# Reshaping a minibinder for a gamma-butyrobetaine hydroxylase-like domain

The target is a gamma-butyrobetaine hydroxylase-like N-terminal domain-containing protein from Hyphomicrobiales, and the binder is a 74-residue miniprotein.

Target sequence: MSEIWPTELSVSPDRRTLSVTFTDGARFALPAERMRVLSPSAEVQGHGPGQKITVPGKRDVAIRAVQPTGNYAVRIAFDDGHDTGIFTWTYLRQLGEEGEALFAAYEAELAEKGLSRDPGSPGDFGFPLSPGSCR

Starting binder: QHYSNGPLPFEDDDGNIVIINALGRLLEIMEEAEEKGLSIEEVKERMKKALPNVDDKKILQIYRHVRKEYKKLQ

Co-folded model of the target and the binder:
């Protein structure tokens, strides 16, 4: 087990912030949106280098559950149904230290692709296709 | 008594869902307190030293939950 690990994790009352306190006294507030769009799940990171998916429409996402997994991580479930992200202690630390820069890069990717953080934006499918529709 | 560390989940008085990821160390403090007859204030101070960035209000809530877990093991 590494020397640096979280002694406390705390989900805010509105469920939109995970606070993490580490053994060295460092404490980070991680927005749910940030964790969601930077989730380590293959659903977001893809199956190889350069296959990361730029996930739109998550401005209002909330944390639904946090489940410790072994002695090295938590699984975080979000209220949009995403529950496959295993956030290791090392990755939570990285999100704490680098998260603003990583999120800024994500925002630039959204802008480049004409996508938005807002729910119901382009790429955030809002209308079901008819079952009989081609294509 | 040897206690393994692990999560202690609870909802605090402010509505946060808290996971204390140091339960074994806190249970050791409870055991020592029982053996030596430590006051509640002495126990809270030891727990505060074991948990970075914990204030007096939060340490009281943690103490209550740890005491409950300790009594289950007795």

The site centers on the target strand running from T7 to V11, with P6, T23, P68 and W89 nearby. The binder's second strand pairs with it through backbone hydrogen bonds. All structures and binding effects here are computed and would need confirming by experiment.

Each mutant is compared with the template, the best design up to that point. Replacements are always in the binder.

## N to L at position 21, P to G at 52, K to R at 58

These replacements are predicted to favor binding, and the mutant becomes the template. In the loop after the binder's second strand, N21 touches target W5 and T7 and hydrogen-bonds to the P6 backbone. L21 trades that bond for packing against target P6, T7, L9, P68 and W89, keeping the backbone pairing with T7.

G52 only grazes the target loop that proline rested on, while R58 preserves the salt bridge to target E8. Burying leucine in a largely nonpolar pocket plausibly helps, though the three replacements share the credit.

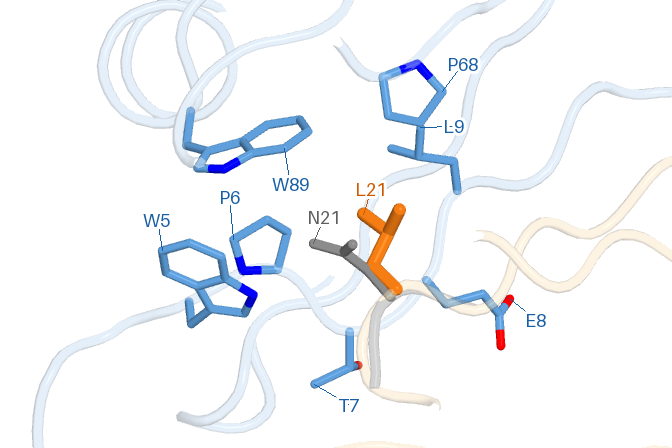
N to L at position 21, with the old side chain gray, the new one orange, and target residues including P6, L9, P68 and W89 blue. Each close-up shows one of several predicted models, with close polar atoms joined by dashes; the text follows the consensus of the predictions, so the two can differ.

## I to Q at position 17, L to E at 51

This pair likely disfavors complex formation. Q17 retains the strand's backbone bond to target V11. In the second helix, E51 still bonds to target T7, but loses leucine's packing there and brings a negative charge near target E8. Repulsion is a reasonable suspect.

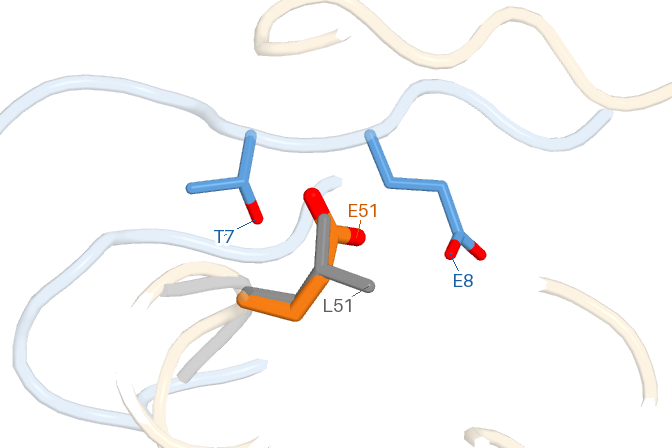
L to E at position 51, beside target T7 and E8.

## D to E at position 13, Y to F at 70

Modelling these replacements suggests essentially unchanged binding, so the template stays. Neither the loop position 13 nor the helical position 70 touches the target consistently, before or after.

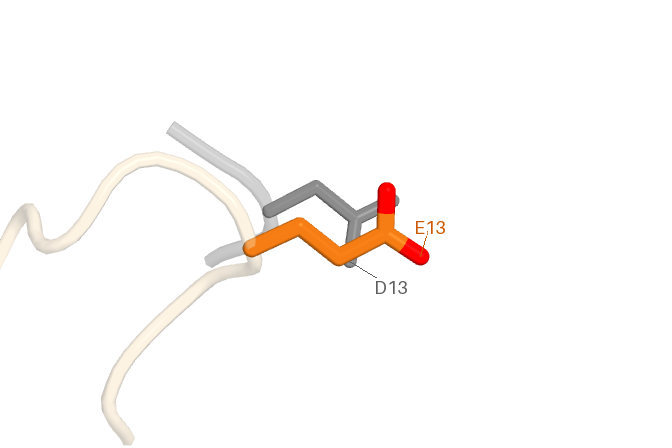
D to E at position 13, with no target residue near enough to draw.

## A to N at position 22, I to V at 62

According to the structural model, this pair increases binding, and both replacements carry forward. Loop residue N22 lies against target T7, as alanine did. In the third helix, V62 loses isoleucine's faint contact with target E8. The contacts do not explain the gain.

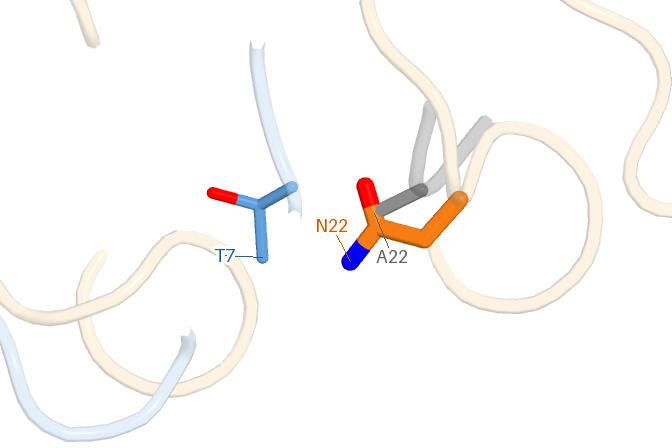
A to N at position 22, next to target T7.

## L to A at position 21, N to L at 22, L to F at 51

The predicted effect on binding is strongly unfavorable. The mutant cannot be placed reliably on the target, so its contacts are unknown. Alanine would leave much of leucine's pocket empty, while the other two replacements add bulk near target T7. Either could contribute.

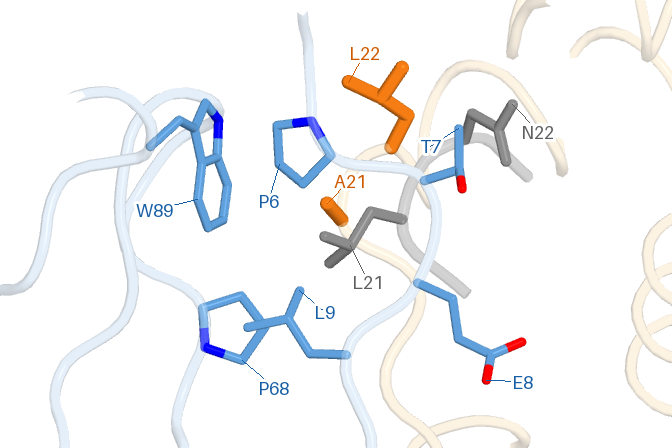
L to A at position 21 and N to L at 22, with target P6, T7, L9, P68 and W89.

## I to K at position 17, L to R at 21, N to R at 22

For this trio, the forecast is a large loss of binding. The backbone bonds at 17 and 21 survive, and R22 still touches target T7. R21, however, packs against only target T7 and W89, giving up P6, L9 and P68. A charged side chain probably suits this greasy pocket poorly.

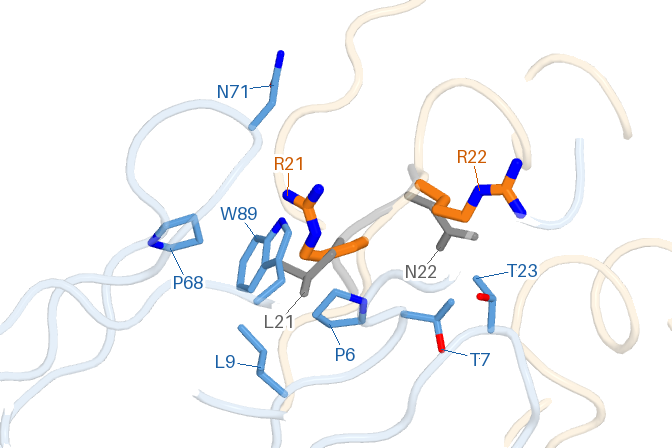
L to R at position 21 and N to R at 22, with target residues including T7, P68 and W89.

## L to H at position 21, N to S at 22, L to I at 51

These replacements likely disfavor complex formation by a wide margin, and no dependable bound arrangement emerges. Histidine's rigid, polar ring may be a poor substitute for leucine between target L9 and W89, but its two companions also alter residues that meet target T7.

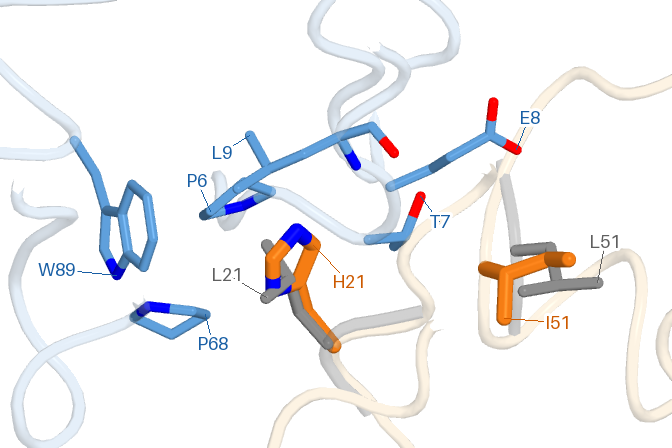
L to H at position 21 and L to I at 51, overlaid on the earlier design's pose near target T7, L9 and W89.

## L to E at position 21, G to W at 52, V to E at 54

Modelling this mutant suggests much poorer binding, with its position on the target left uncertain. Burying glutamate in leucine's pocket would be costly. Tryptophan could also crowd target T23 and G25, and E54 adds charge where valine brushed target T21.

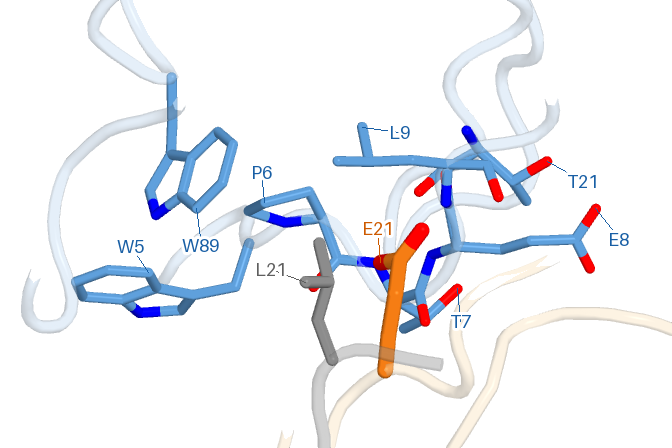
L to E at position 21, overlaid on the earlier design's pose near target P6, L9 and W89.

## I to L at position 17, E to M at 28

In the model, this pair leaves binding about the same and is not kept. L17 makes the same backbone bond to target V11, an interaction that needs no particular side chain. Position 28, in the first helix, has no lasting target contact with either residue.

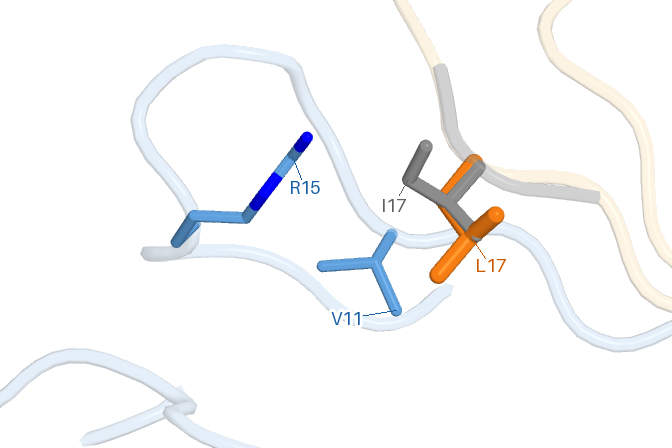
I to L at position 17, beside target V11 and R15.

## N to Q at position 16, L to I at 21, A to R at 50

The computed effect on binding is very unfavorable. On the binder's strand, Q16 gains a hydrogen bond to target S10 and packs against P13, while R50 skims target T7 and T23 as alanine did. I21 keeps target T7, L9 and W89 but loses P6 and P68. Isoleucine branches nearer the backbone than leucine, so shape may matter as well as greasiness.

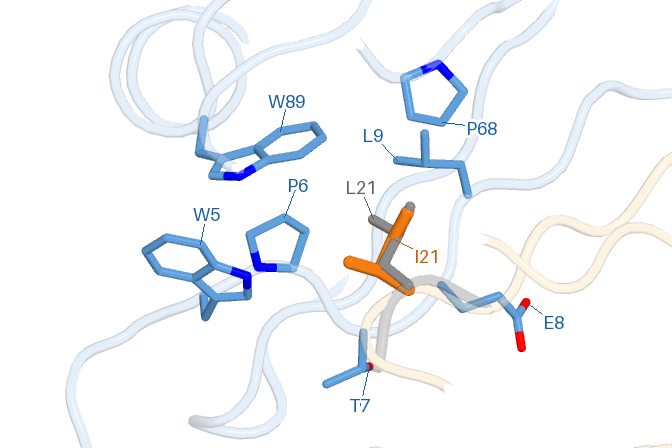
L to I at position 21, among target P6, L9, P68 and W89.

## L to F at position 21, G to H at 52

This pair is expected to weaken binding. F21 reaches all five of leucine's target partners, and H52 adds packing on target T23 and G25 plus a hydrogen bond to the T23 backbone. These contacts do not account for the loss; the larger ring at 21 or the removal of a flexible glycine might introduce strain.

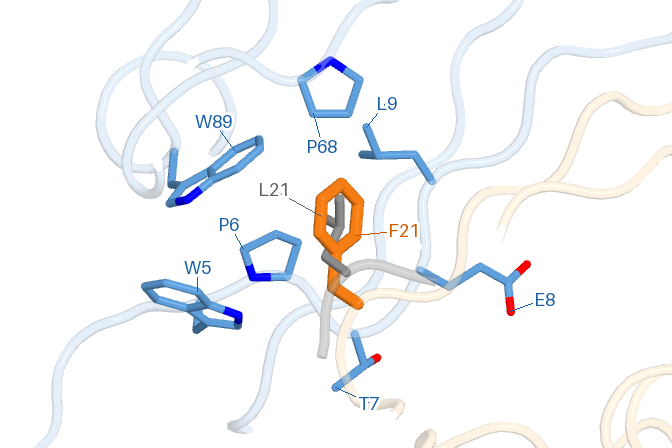
L to F at position 21, among target P6, L9, P68 and W89.

## G to R at position 15, I to V at 20, R to Y at 58

This combination likely works heavily against complex formation, and the model settles on no trustworthy placement. Tyrosine cannot reproduce R58's salt bridge to target E8, and valine shortens a side chain that rests on that same glutamate. Arginine also adds bulk where glycine grazed target V11 and P13. Their effects cannot be separated.

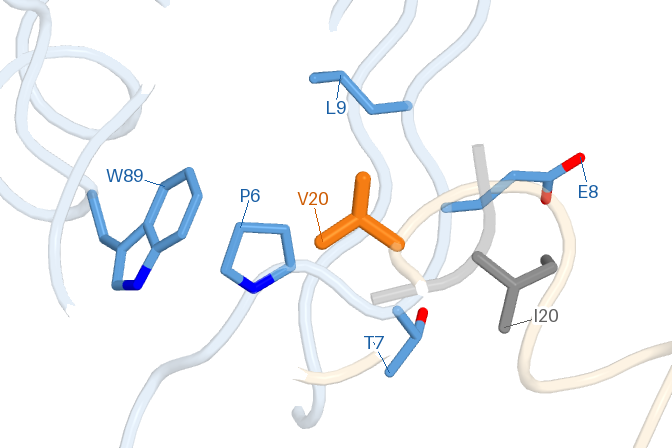
I to V at position 20, with target residues including T7, E8 and L9.

## L to V at position 21, A to Y at 50

Modelling this pair suggests far poorer binding. V21 retains target P6, T7, L9 and W89 but falls short of P68, and binder N22 loses its packing on T7. Y50, like alanine, makes only glancing contact. As with isoleucine, an early-branching side chain seems to fill the pocket incompletely.

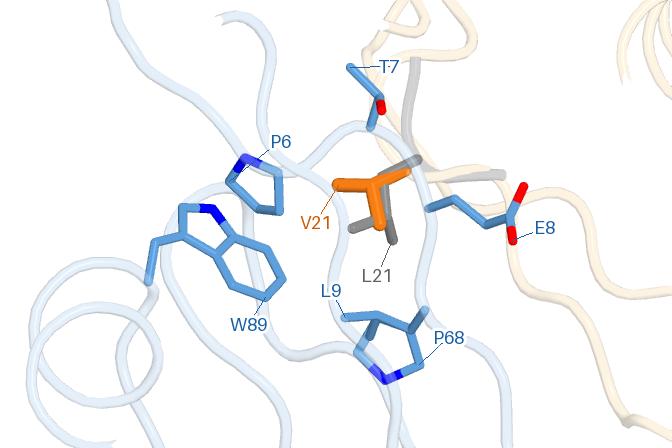
L to V at position 21, among target P6, L9, P68 and W89.

## N to V at position 16, A to L at 50

According to the model, these replacements decrease binding. V16 packs against target P13, where asparagine lightly touched the stretch from S10 to P13. L50 still brushes target T7 but no longer T23. These small shifts offer no clear explanation.

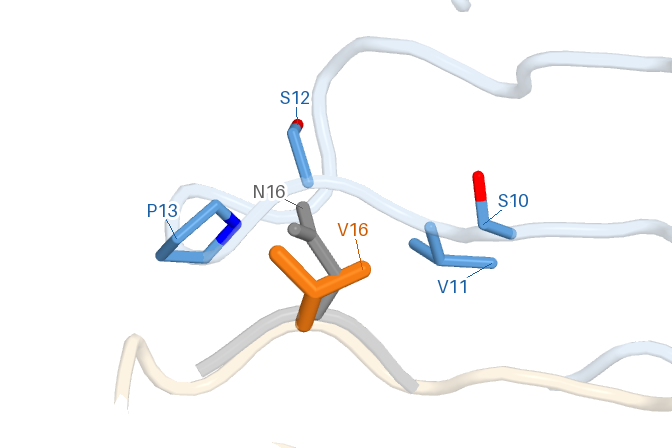
N to V at position 16, alongside target S10, V11, S12 and P13.

## I to N at position 17, V to P at 54

The predicted effect on binding is favorable, and this mutant becomes the template. N17 keeps the backbone bond to target V11, while P54 loses valine's slight contact with target T21. No new contact explains the gain. Proline may stiffen its loop, but neither replacement is tested alone.

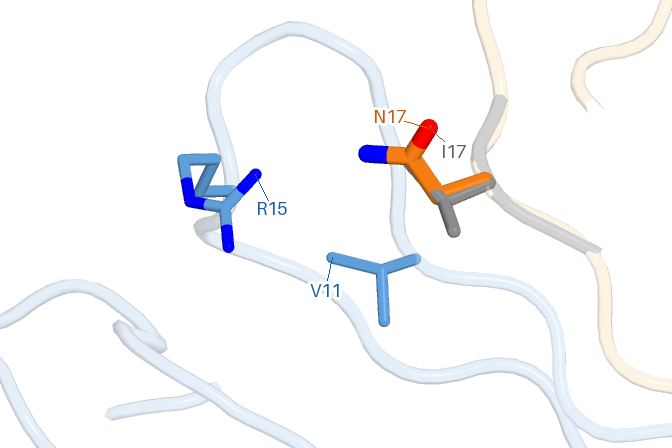
I to N at position 17, beside target V11 and R15.

## I to V at position 20, L to M at 21

The forecast for this pair is weaker binding, so the template stays. V20 only grazes target E8, where isoleucine packed against it. M21 keeps all of leucine's partners and adds target E8. The looser fit at 20, or the cost of ordering a flexible methionine, could be responsible.

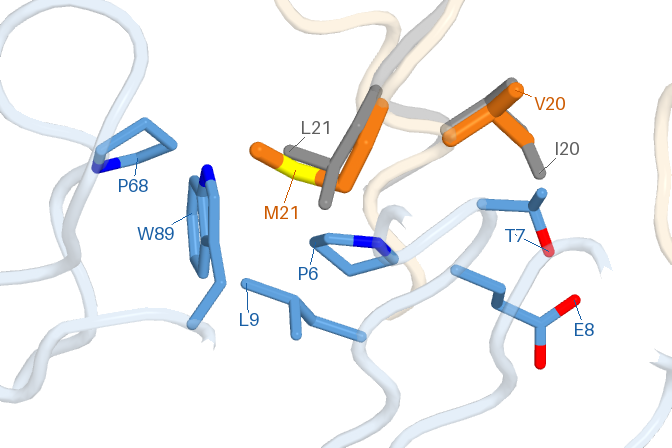
L to M at position 21 and I to V at 20, with target residues including E8, L9, P68 and W89.

## The resulting design

The best design overall carries N17, L21, N22, G52, P54, R58 and V62. It is predicted to bind far better than the starting binder, with a confidently modelled interface.

Final binder: QHYSNGPLPFEDDDGNNVIILNLGRLLEIMEEAEEKGLSIEEVKERMKKALGNPDDKRILQVYRHVRKEYKKLQ

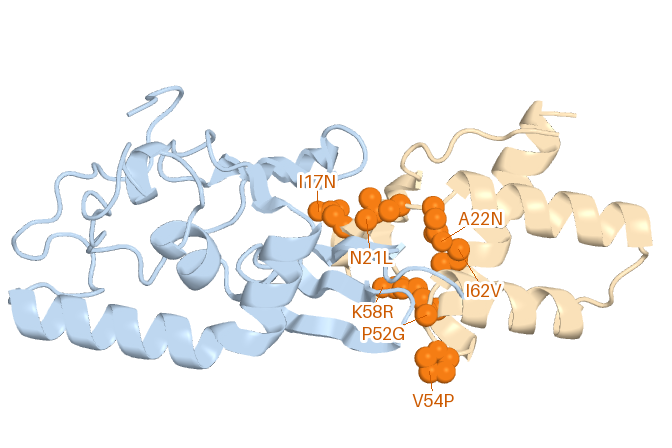
The final complex, with the target pale blue, the binder pale orange, and side chains that differ from the start as orange spheres.

## What this target wants

The predictions favor strand pairing, with binder positions 17, 19 and 21 bonding through their backbones to target V11, L9 and T7. Position 17 keeps its bond with polar and nonpolar side chains alike. Nonpolar V18 and I20 rest on target E8, and I19 reaches target P68.

At position 21, the predictions favor leucine, packed among target P6, T7, L9, P68 and W89. Mutants with phenylalanine or methionine keep those contacts and lose less predicted binding than those with small, early-branching, polar or charged residues. Each carries other replacements too, so this preference is an inference.

Around that pocket, the models favor N22 and L51 against target T7, and a positive residue at 58 to pair with target E8. They suggest avoiding negative charge at 51, a shorter side chain at 20, and extra bulk at 50 or 52, although none of these is tested in isolation.